# A nanobody against a TfoX/Sxy family protein, replacement by replacement

The starting design is a nanobody (VHH) that sits against a TfoX/Sxy family protein from Actinomycetes, using its three CDR loops and part of its framework. The structures and binding outcomes described here are all predictions, with no experimental measurement behind them.

Target sequence: MVYSEDLADRVRATLGPRTPFDERKMFGGLAFLVGMRMAVAVAGNDLMVRVGTDGLAAALDRGAGPMAMGGRTMSGWVLVDGAQVADPDDLDAWLTTGVEVARAEPPRSPR

Starting nanobody: QVQLQESGGGLVQPGGSLRLSCAASGRTGSMITASWFRQAPGKEREFVAVASYIYDVTFYADSVQGRFTVSRDDAKNTVYLQMNSLKPEDTAVYYCAIRFRTSSGRSKRYWGQGTQVTVSS

Folding the sequences together gives this model.
């Protein structure tokens, strides 16, 4: 098992009342899509959040970490420790960030 | 209540160095991040640097990359900003911000009062 079902259930409960979303299993986690773009994902016990390249500094300041995969930085994404989203209000704030960024993303961005 | 006290600002010539300190007091909890911002007269506050202690990474604004370094002394509950090769455009009030994890598992960010750095001939 590569992601927390409890955290995934909390994401569903928070997003469901406010916006349509889709789920997609991915290697290492479960992605949540809004408007056909990944907004957040659950990986292990942690939350991955799309913040865009302009949002990275602010997200790090909020306590998130940079995302790296196979030695590459995943530009525009951050990792939020599960403990930092234990409070429902904190989870809600991070999900709002990811959803708003995903909705604002132009069609297809370079990786 | 947590309080942050900045120190180390002052007047320095171009090319010079300063080290800013940001000491935390009170019941803090564990330090999650330490950030530095600056604000020049008539401008919006801008990001300078952030250190994440959960992920052991540091990120700098392009304008200061290679010249500024963030560090900390965990025993003193103090963070530092080493500023080398200072330029007139570095003139600003510098603010530290530290986020601590509380006993409830939530986090809270605190701001210092600011310290003036002036780079001038």
């Amino acid at each position: 098992m590569v992601y927390s079902e409890d955290l995934a259930d909390r994401v569903r409960a928070t997003l469901g009342p406010r916006t349509p979303f889709d789920e997609r299993k991915m290697f290492g986690g479960l992605a949540f899509l809004v408007g056909m773009r990944m907004a957040v994902a659950v990986a292990g016990n942690d939350l991955m959040v799309r913040v865009g390249t302009d949002g990275l500094a602010a997200a790090l300041d909020r306590g998130a970490g940079p995302m790296a995969m196979g030695g590459r930085t995943m530009s525009g994404w951050v990792l939020v420790d599960g403990a930092q989203v234990a409070d429902p209000d904190d989870l809600d704030a991070w999900l709002t960030t990811g959803v708003e960024v995903a909705r604002a993303e132009p069609p297809r961005s370079p990786r | 209540q947590v309080q942050l006290q900045e120190s180390g600002g002052g007047l320095v010539q171009p090319g010079g160095s300063l080290r800013l300190s940001c000491a935390a007091s009170g019941r803090t909890g564990s330090m999650i991040t330490a950030s530095w911002f600056r604000q020049a007269p008539g401008k919006e506050r801008e990001f300078v640097a952030v250190a994440s202690y959960i992920y052991d990474v540091t990120f700098y604004a392009d304008s200061v990359q290679g010249r500024f370094t963030v560090s900390r002394d965990d025993a003193k509950n103090t963070v530092y900003l080493q500023m080398n090769s200072l330029k007139p455009e570095d003139t600003a009030v510098y603010y530290c911000a530290i986020r601590f994890r509380t006993s409830s598992g939530r986090s809270k960010r605190y701001w210092g009062q600011g310290t003036q750095v002036t780079v001038s001939s």

Residues are numbered sequentially along each chain, not by an antibody scheme.

The nanobody covers a target helix carrying L56, A57, L60, D61 and R62. Target D61 is the hub: its backbone hydrogen-bonds with binder T33 and R99, while binder S35 hydrogen-bonds to it, F37 rests against it and R109 forms a salt bridge. Binder F47, V50 and F59 cover the nonpolar part of the helix.

Beside the helix, binder Y55 lies on target A64, G65 and L79 and hydrogen-bonds to the backbone of L79 and D81, while binder V57 meets target P66. From CDR3, R106 forms a salt bridge with target D87.

## CDR1 and CDR2 along the target helix

The first mutant changes S to N at position 52 and F to M at position 59, and it comes out ahead in the prediction. Binder S52 only grazes target A64, whereas N52 hydrogen-bonds to the backbone of target L60 and A64. Asparagine reaches farther than serine, and its amide suits the backbone groups left exposed where a helix ends. Binder M59 covers target L56, A57 and L60, as the phenylalanine does.

Elsewhere, binder T33 and V50 settle against target D61, and R109 loses its packing there. The new hydrogen bonds are a plausible source of the gain, but the replacements are not tested separately. Both enter the parent sequence, meaning the best design so far, on which each new mutant is built and judged.

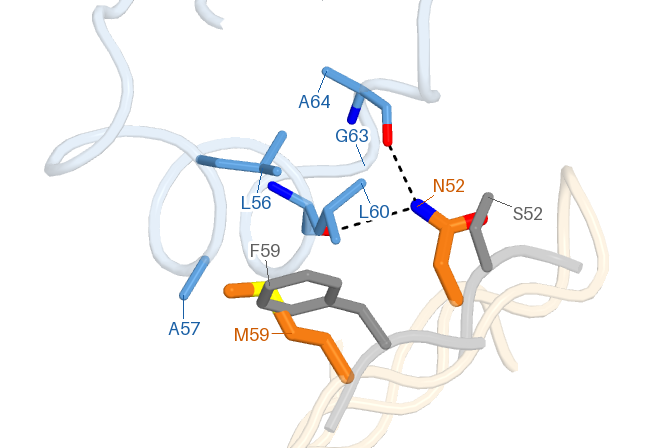
S to N at position 52 and F to M at position 59, with old side chains in gray, new ones in orange, and target L56, A57, L60, G63 and A64 in blue. Dashes in these pictures mark polar contacts in a single prediction; the text goes by what most predictions agree on, which may be fewer bonds.

Changing S to Y at position 35 and M to A at position 59 gives a large predicted loss. In the parent, S35 hydrogen-bonds to target D61 and M59 covers target L56, A57 and L60. The mutant cannot be placed reliably, so its contacts are unknown. Tyrosine may crowd the space around the aspartate, alanine may leave the nonpolar patch uncovered, or both.

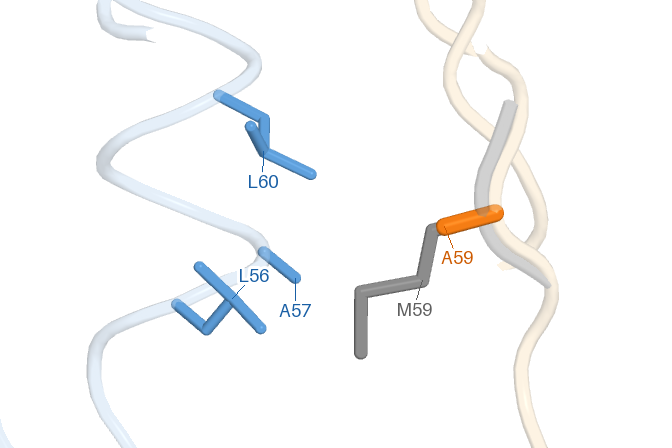
M to A at position 59, with the mutant laid onto the parent's pose beside target L56, A57 and L60.

With V to I at position 50 and I to V at position 54, the design comes out behind in the prediction, and it docks differently. Binder V50 touches target L60 and D61, whereas I50 touches L60 and P66. Binder I54 rests on target G63, but the shorter V54 finds no lasting partner. Even a methyl group added here and removed there seems enough to disturb the fit, though neither replacement can be blamed alone.

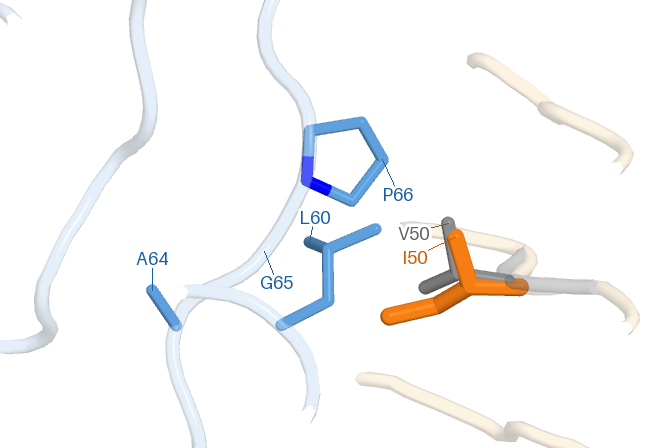
V to I at position 50, with the old binder laid onto the new pose near target L60, A64, G65 and P66.

Replacing T with A at position 33 brings a predicted gain. Binder T33 lies against target D61 and hydrogen-bonds to its backbone, while A33 keeps only the packing. A hydrogen bond need not be a net benefit, since a buried hydroxyl must give up water and a branched side chain takes up room. The smaller residue may let its neighbors fit better around D61. A33 joins the parent sequence.

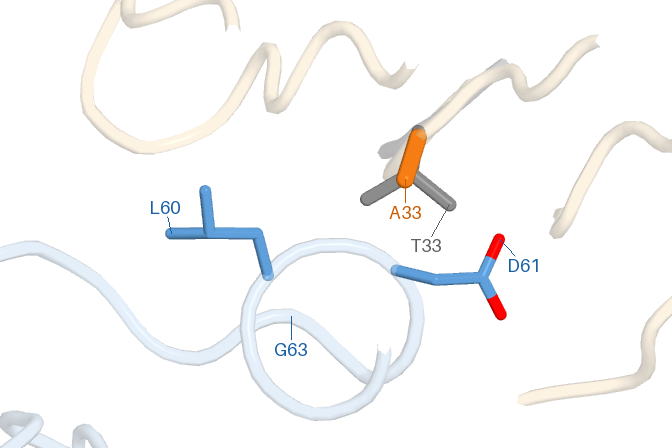
T to A at position 33, beside target L60, D61 and G63.

## The target's aspartate patch and the turn after the helix

The next mutant pairs D to G at position 56 with R to Y at position 106, and the result is a predicted loss. In the current parent, R106 lies against target D87 and D90 and forms a salt bridge with D90. The uncharged Y106 merely brushes D87. Binder position 56 has no stable contact in either form, so the lost charge pairing is the likelier cause, although glycine could also loosen CDR2.

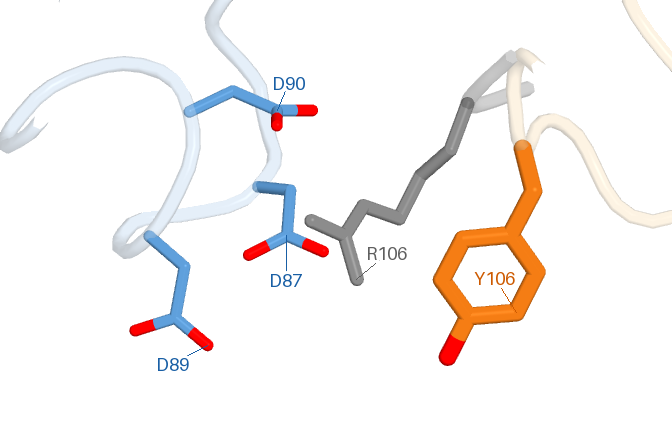
R to Y at position 106, near target D87, D89 and D90.

Changing I to F at position 54 and Y to G at position 55 puts the design far behind in the prediction. The parent's I54 sits on target G63, and its Y55 spreads over target A64, G65 and P66. These small residues offer a surface that a flat ring can cover well. No dependable pose emerges for the mutant. Losing that ring is a reasonable explanation, but the added bulk at position 54 may contribute.

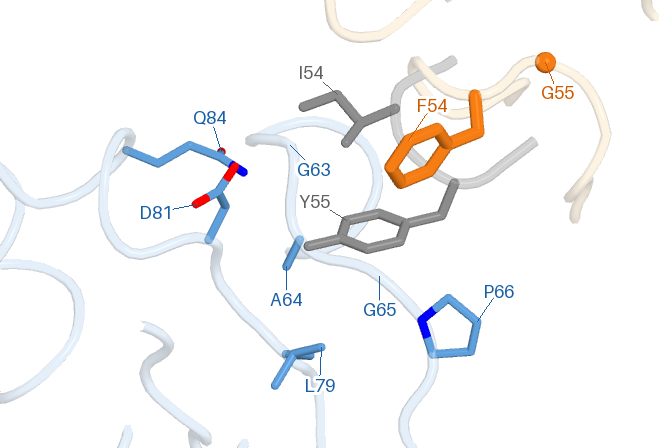
I to F at position 54 and Y to G at position 55, laid onto the parent's pose near target G63, A64, G65, P66 and L79.

On its own, N to I at position 52 produces a large predicted loss. Isoleucine is about the size of asparagine, but its side chain cannot hydrogen-bond to the backbone of target L60 and A64. The mutant's placement is too uncertain to read contacts from, yet the result suggests that this site needs the polar amide.

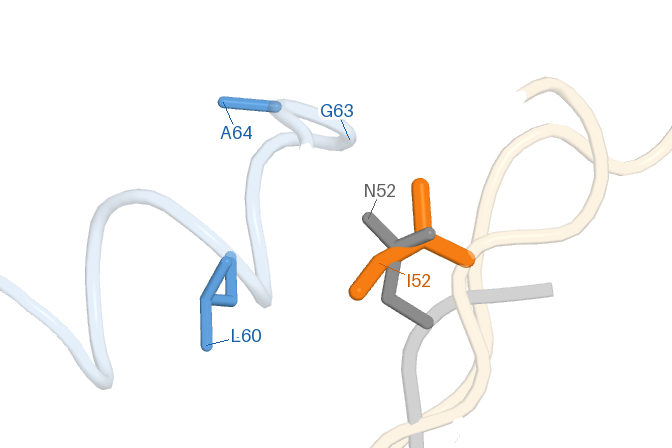
N to I at position 52, beside target L60, G63 and A64.

A mutant with V to M at position 50 and R to K at position 106 comes out ahead in the prediction. Binder V50 touches target A57, L60 and D61 in this parent, and M50 retains L60 and D61. Where R106 forms a salt bridge only with target D90, K106 pairs with D87 as well. Binder S35 gives up its hydrogen bond to target D61.

Flexible methionine may mold to the helix better, and lysine may sit well between the aspartates, but the credit cannot be divided. Both are carried forward, so the parent sequence now has A33, M50, N52, M59 and K106.

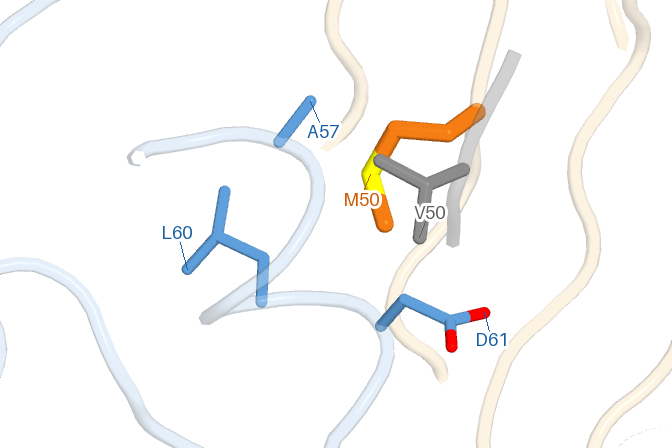
V to M at position 50, against target A57, L60 and D61.

## CDR3 facing target D87 and D90

Combining Y to F at position 53 with K to Y at position 106 leads to a large predicted loss. Binder position 53 makes no lasting contact with either ring. Y106 lies against target D87 and hydrogen-bonds to it, but the lysine's salt bridges to D87 and D90 are gone. A neutral hydroxyl appears to be a poor substitute for a positive charge here.

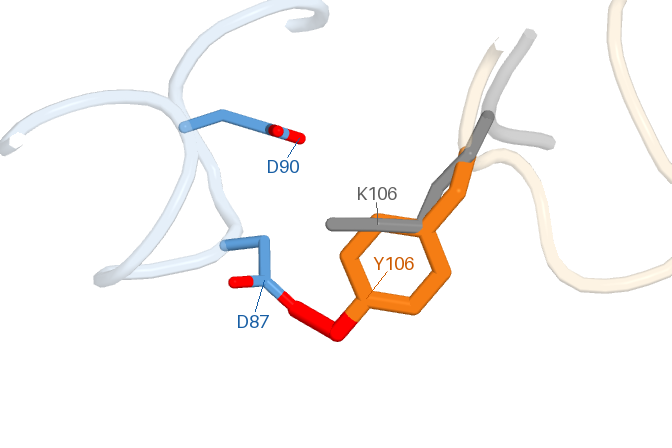
K to Y at position 106, beside target D87 and D90.

With R to P at position 101 and K to Y at position 106, the mutant falls far behind in the prediction. This time Y106 touches target D87 and D90 and hydrogen-bonds to D87, so simply occupying the site does not seem sufficient. Neither R101 nor P101 engages the target steadily, although proline could reshape CDR3.

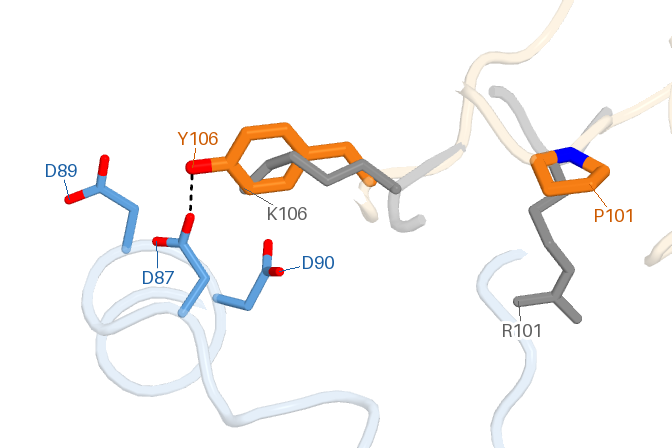
R to P at position 101 and K to Y at position 106, near target D87, D89 and D90.

Made alone, K to Y at position 106 is also a large predicted loss. The salt bridges to target D87 and D90 disappear, and the tyrosine holds no stable contact. This isolates the replacement: it is enough to account for the two preceding losses, which therefore say little about binder positions 53 and 101.

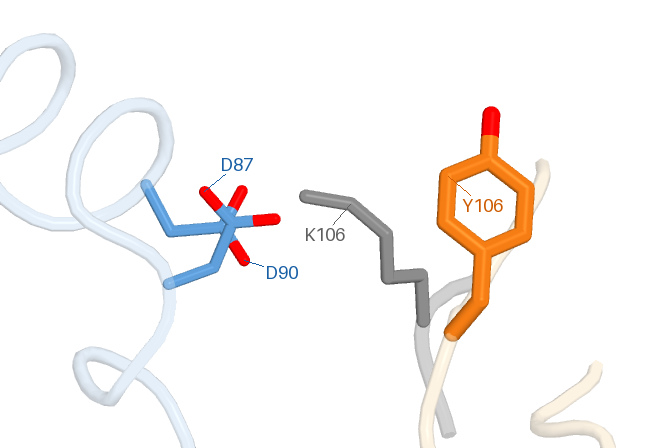
K to Y at position 106, shown with target D87 and D90.

Pairing D to G at position 56 with K to Y at position 106 leaves the design far behind in the prediction. Binder position 56 again has no steady partner before or after, and Y106 fails to take over the lysine's hold on target D87 and D90. Removing a negative charge from CDR2 evidently does not make up for removing a well-placed positive one.

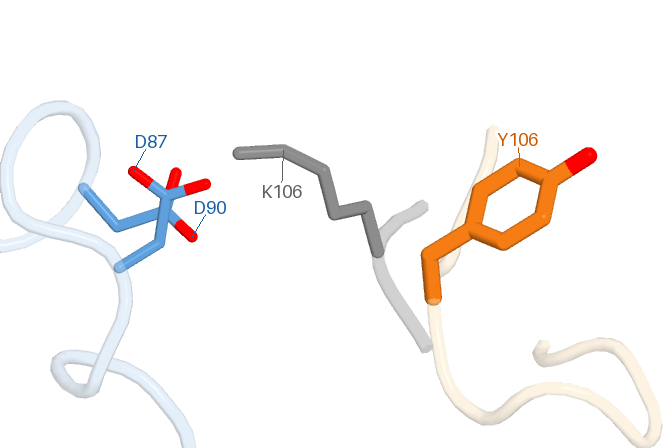
K to Y at position 106, near the target aspartates D87 and D90.

## Around target D61 and the flanking sites

Going from A back to T at position 33 causes a large predicted loss. Like alanine, T33 rests against target D61, and it restores the hydrogen bond to that residue's backbone. Binder S35 also regains its bond to D61, Y55 bonds to the backbone of target D81, and K106 adds packing against target D87.

However, binder R99 loses its salt bridge with target D61, F47 leaves target A57, and I54 leaves target G63. Threonine seems to nudge the whole interface, gaining hydrogen bonds at the expense of more valuable contacts.

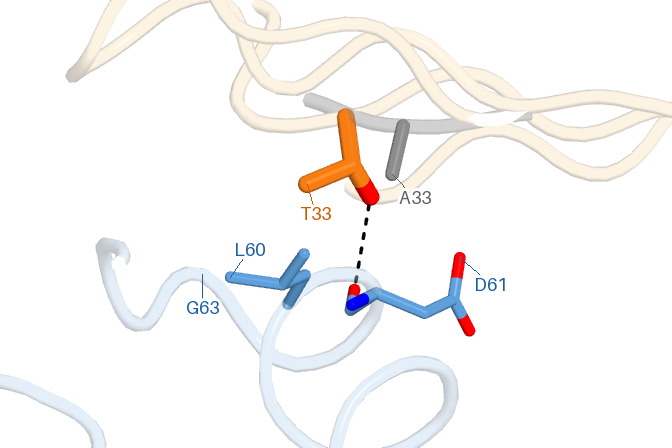
A to T at position 33, beside target L60, D61 and G63.

Changing N to S at position 52 and K to R at position 106 sends the mutant far behind in the prediction. Binder S52 only skims target L60, without the asparagine's backbone bonds to L60 and A64. R106 keeps the salt bridges to target D87 and D90. That points toward position 52, in agreement with the isoleucine result, though a contribution from arginine is not excluded.

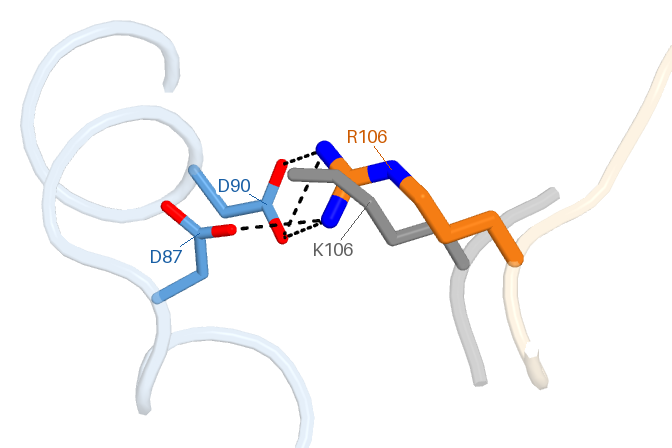
K to R at position 106, beside target D87 and D90.

For Y to R at position 55, the prediction is a large loss. The parent's ring covers target A64, G65 and P66, while the mutant yields no trustworthy docking. Arginine is large but flexible and charged, and it probably matches this uncharged surface poorly. Together with the earlier glycine mutant, this suggests that the ring itself matters.

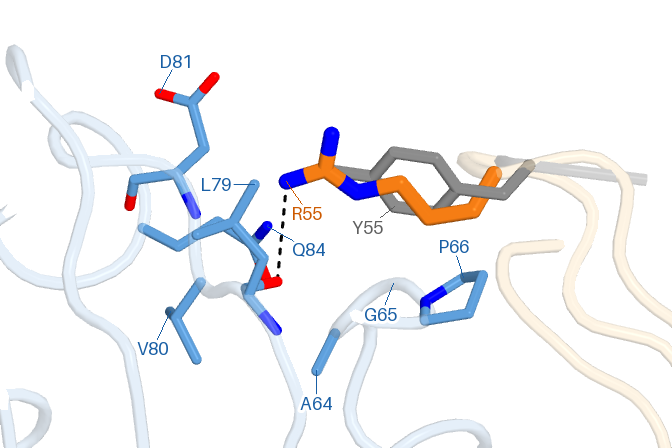
Y to R at position 55, near target A64, G65, P66, L79 and D81.

A mutant with A to T at position 33 and M to V at position 50 comes out behind in the prediction. T33 adds hydrogen bonds to target D61, including its backbone, and binder S35 bonds to D61 again. V50 touches target L60 and D61 just as methionine does, but binder K106 loses its salt bridge with target D90. The loss is smaller than with threonine alone, so valine may accommodate T33 better than methionine does.

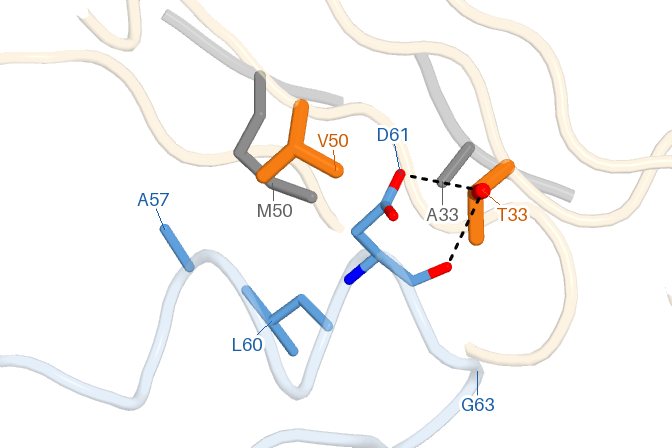
A to T at position 33 and M to V at position 50, with target A57, L60, D61 and G63.

Changing K to Y at position 106 and K to E at position 108 results in a large predicted loss. The salt bridges to target D87 and D90 vanish, and Y106 finds no lasting contact. Binder position 108 has none with either charge. Since the tyrosine alone is so costly, the effect of the charge reversal remains unknown.

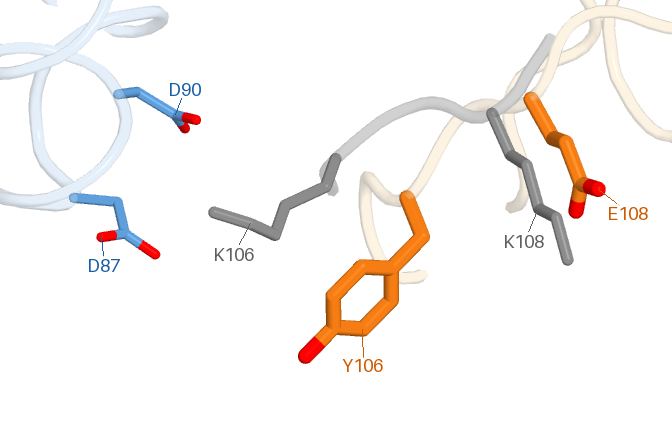
K to Y at position 106 and K to E at position 108, near target D87 and D90.

## The whole interface

The best design overall carries T to A at position 33, V to M at position 50, S to N at position 52, F to M at position 59 and R to K at position 106. It comes out far ahead of the starting design in the prediction, and its interface is modelled with moderate confidence.

Final nanobody: QVQLQESGGGLVQPGGSLRLSCAASGRTGSMIAASWFRQAPGKEREFVAMANYIYDVTMYADSVQGRFTVSRDDAKNTVYLQMNSLKPEDTAVYYCAIRFRTSSGKSKRYWGQGTQVTVSS

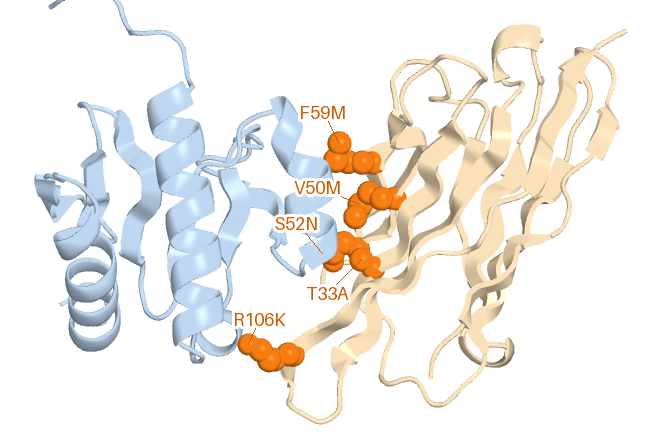
The final complex, with the target in pale blue, the binder in pale orange and the side chains that differ from the start as orange spheres.

Along the target helix, the predictions favor nonpolar cover for L56, A57 and L60, supplied here by binder F47, M50 and M59. Target D61 pairs with binder R99 and R109, which were never varied, and a small alanine is preferred beside it at binder position 33. Where the helix ends, the predictions favor an amide at binder position 52 to bond with the target backbone, and an aromatic ring at position 55 over target A64, G65 and P66, flanked by the binder's nonpolar I54 and V57. Target D87 and D90 call for a positive charge at binder position 106. The best design uses lysine, although arginine can make the same salt bridges.

The clearest things to avoid, according to the predictions, are tyrosine at 106, isoleucine at 52, arginine at 55 and threonine at 33. Serine at 52, glycine at 55, tyrosine at 35, alanine at 59, isoleucine at 50 and valine at 54 are also suspect, though each was tested alongside another replacement. Around target D61, the predictions favor a fit that preserves the salt bridges and nearby packing over one that adds hydrogen bonds.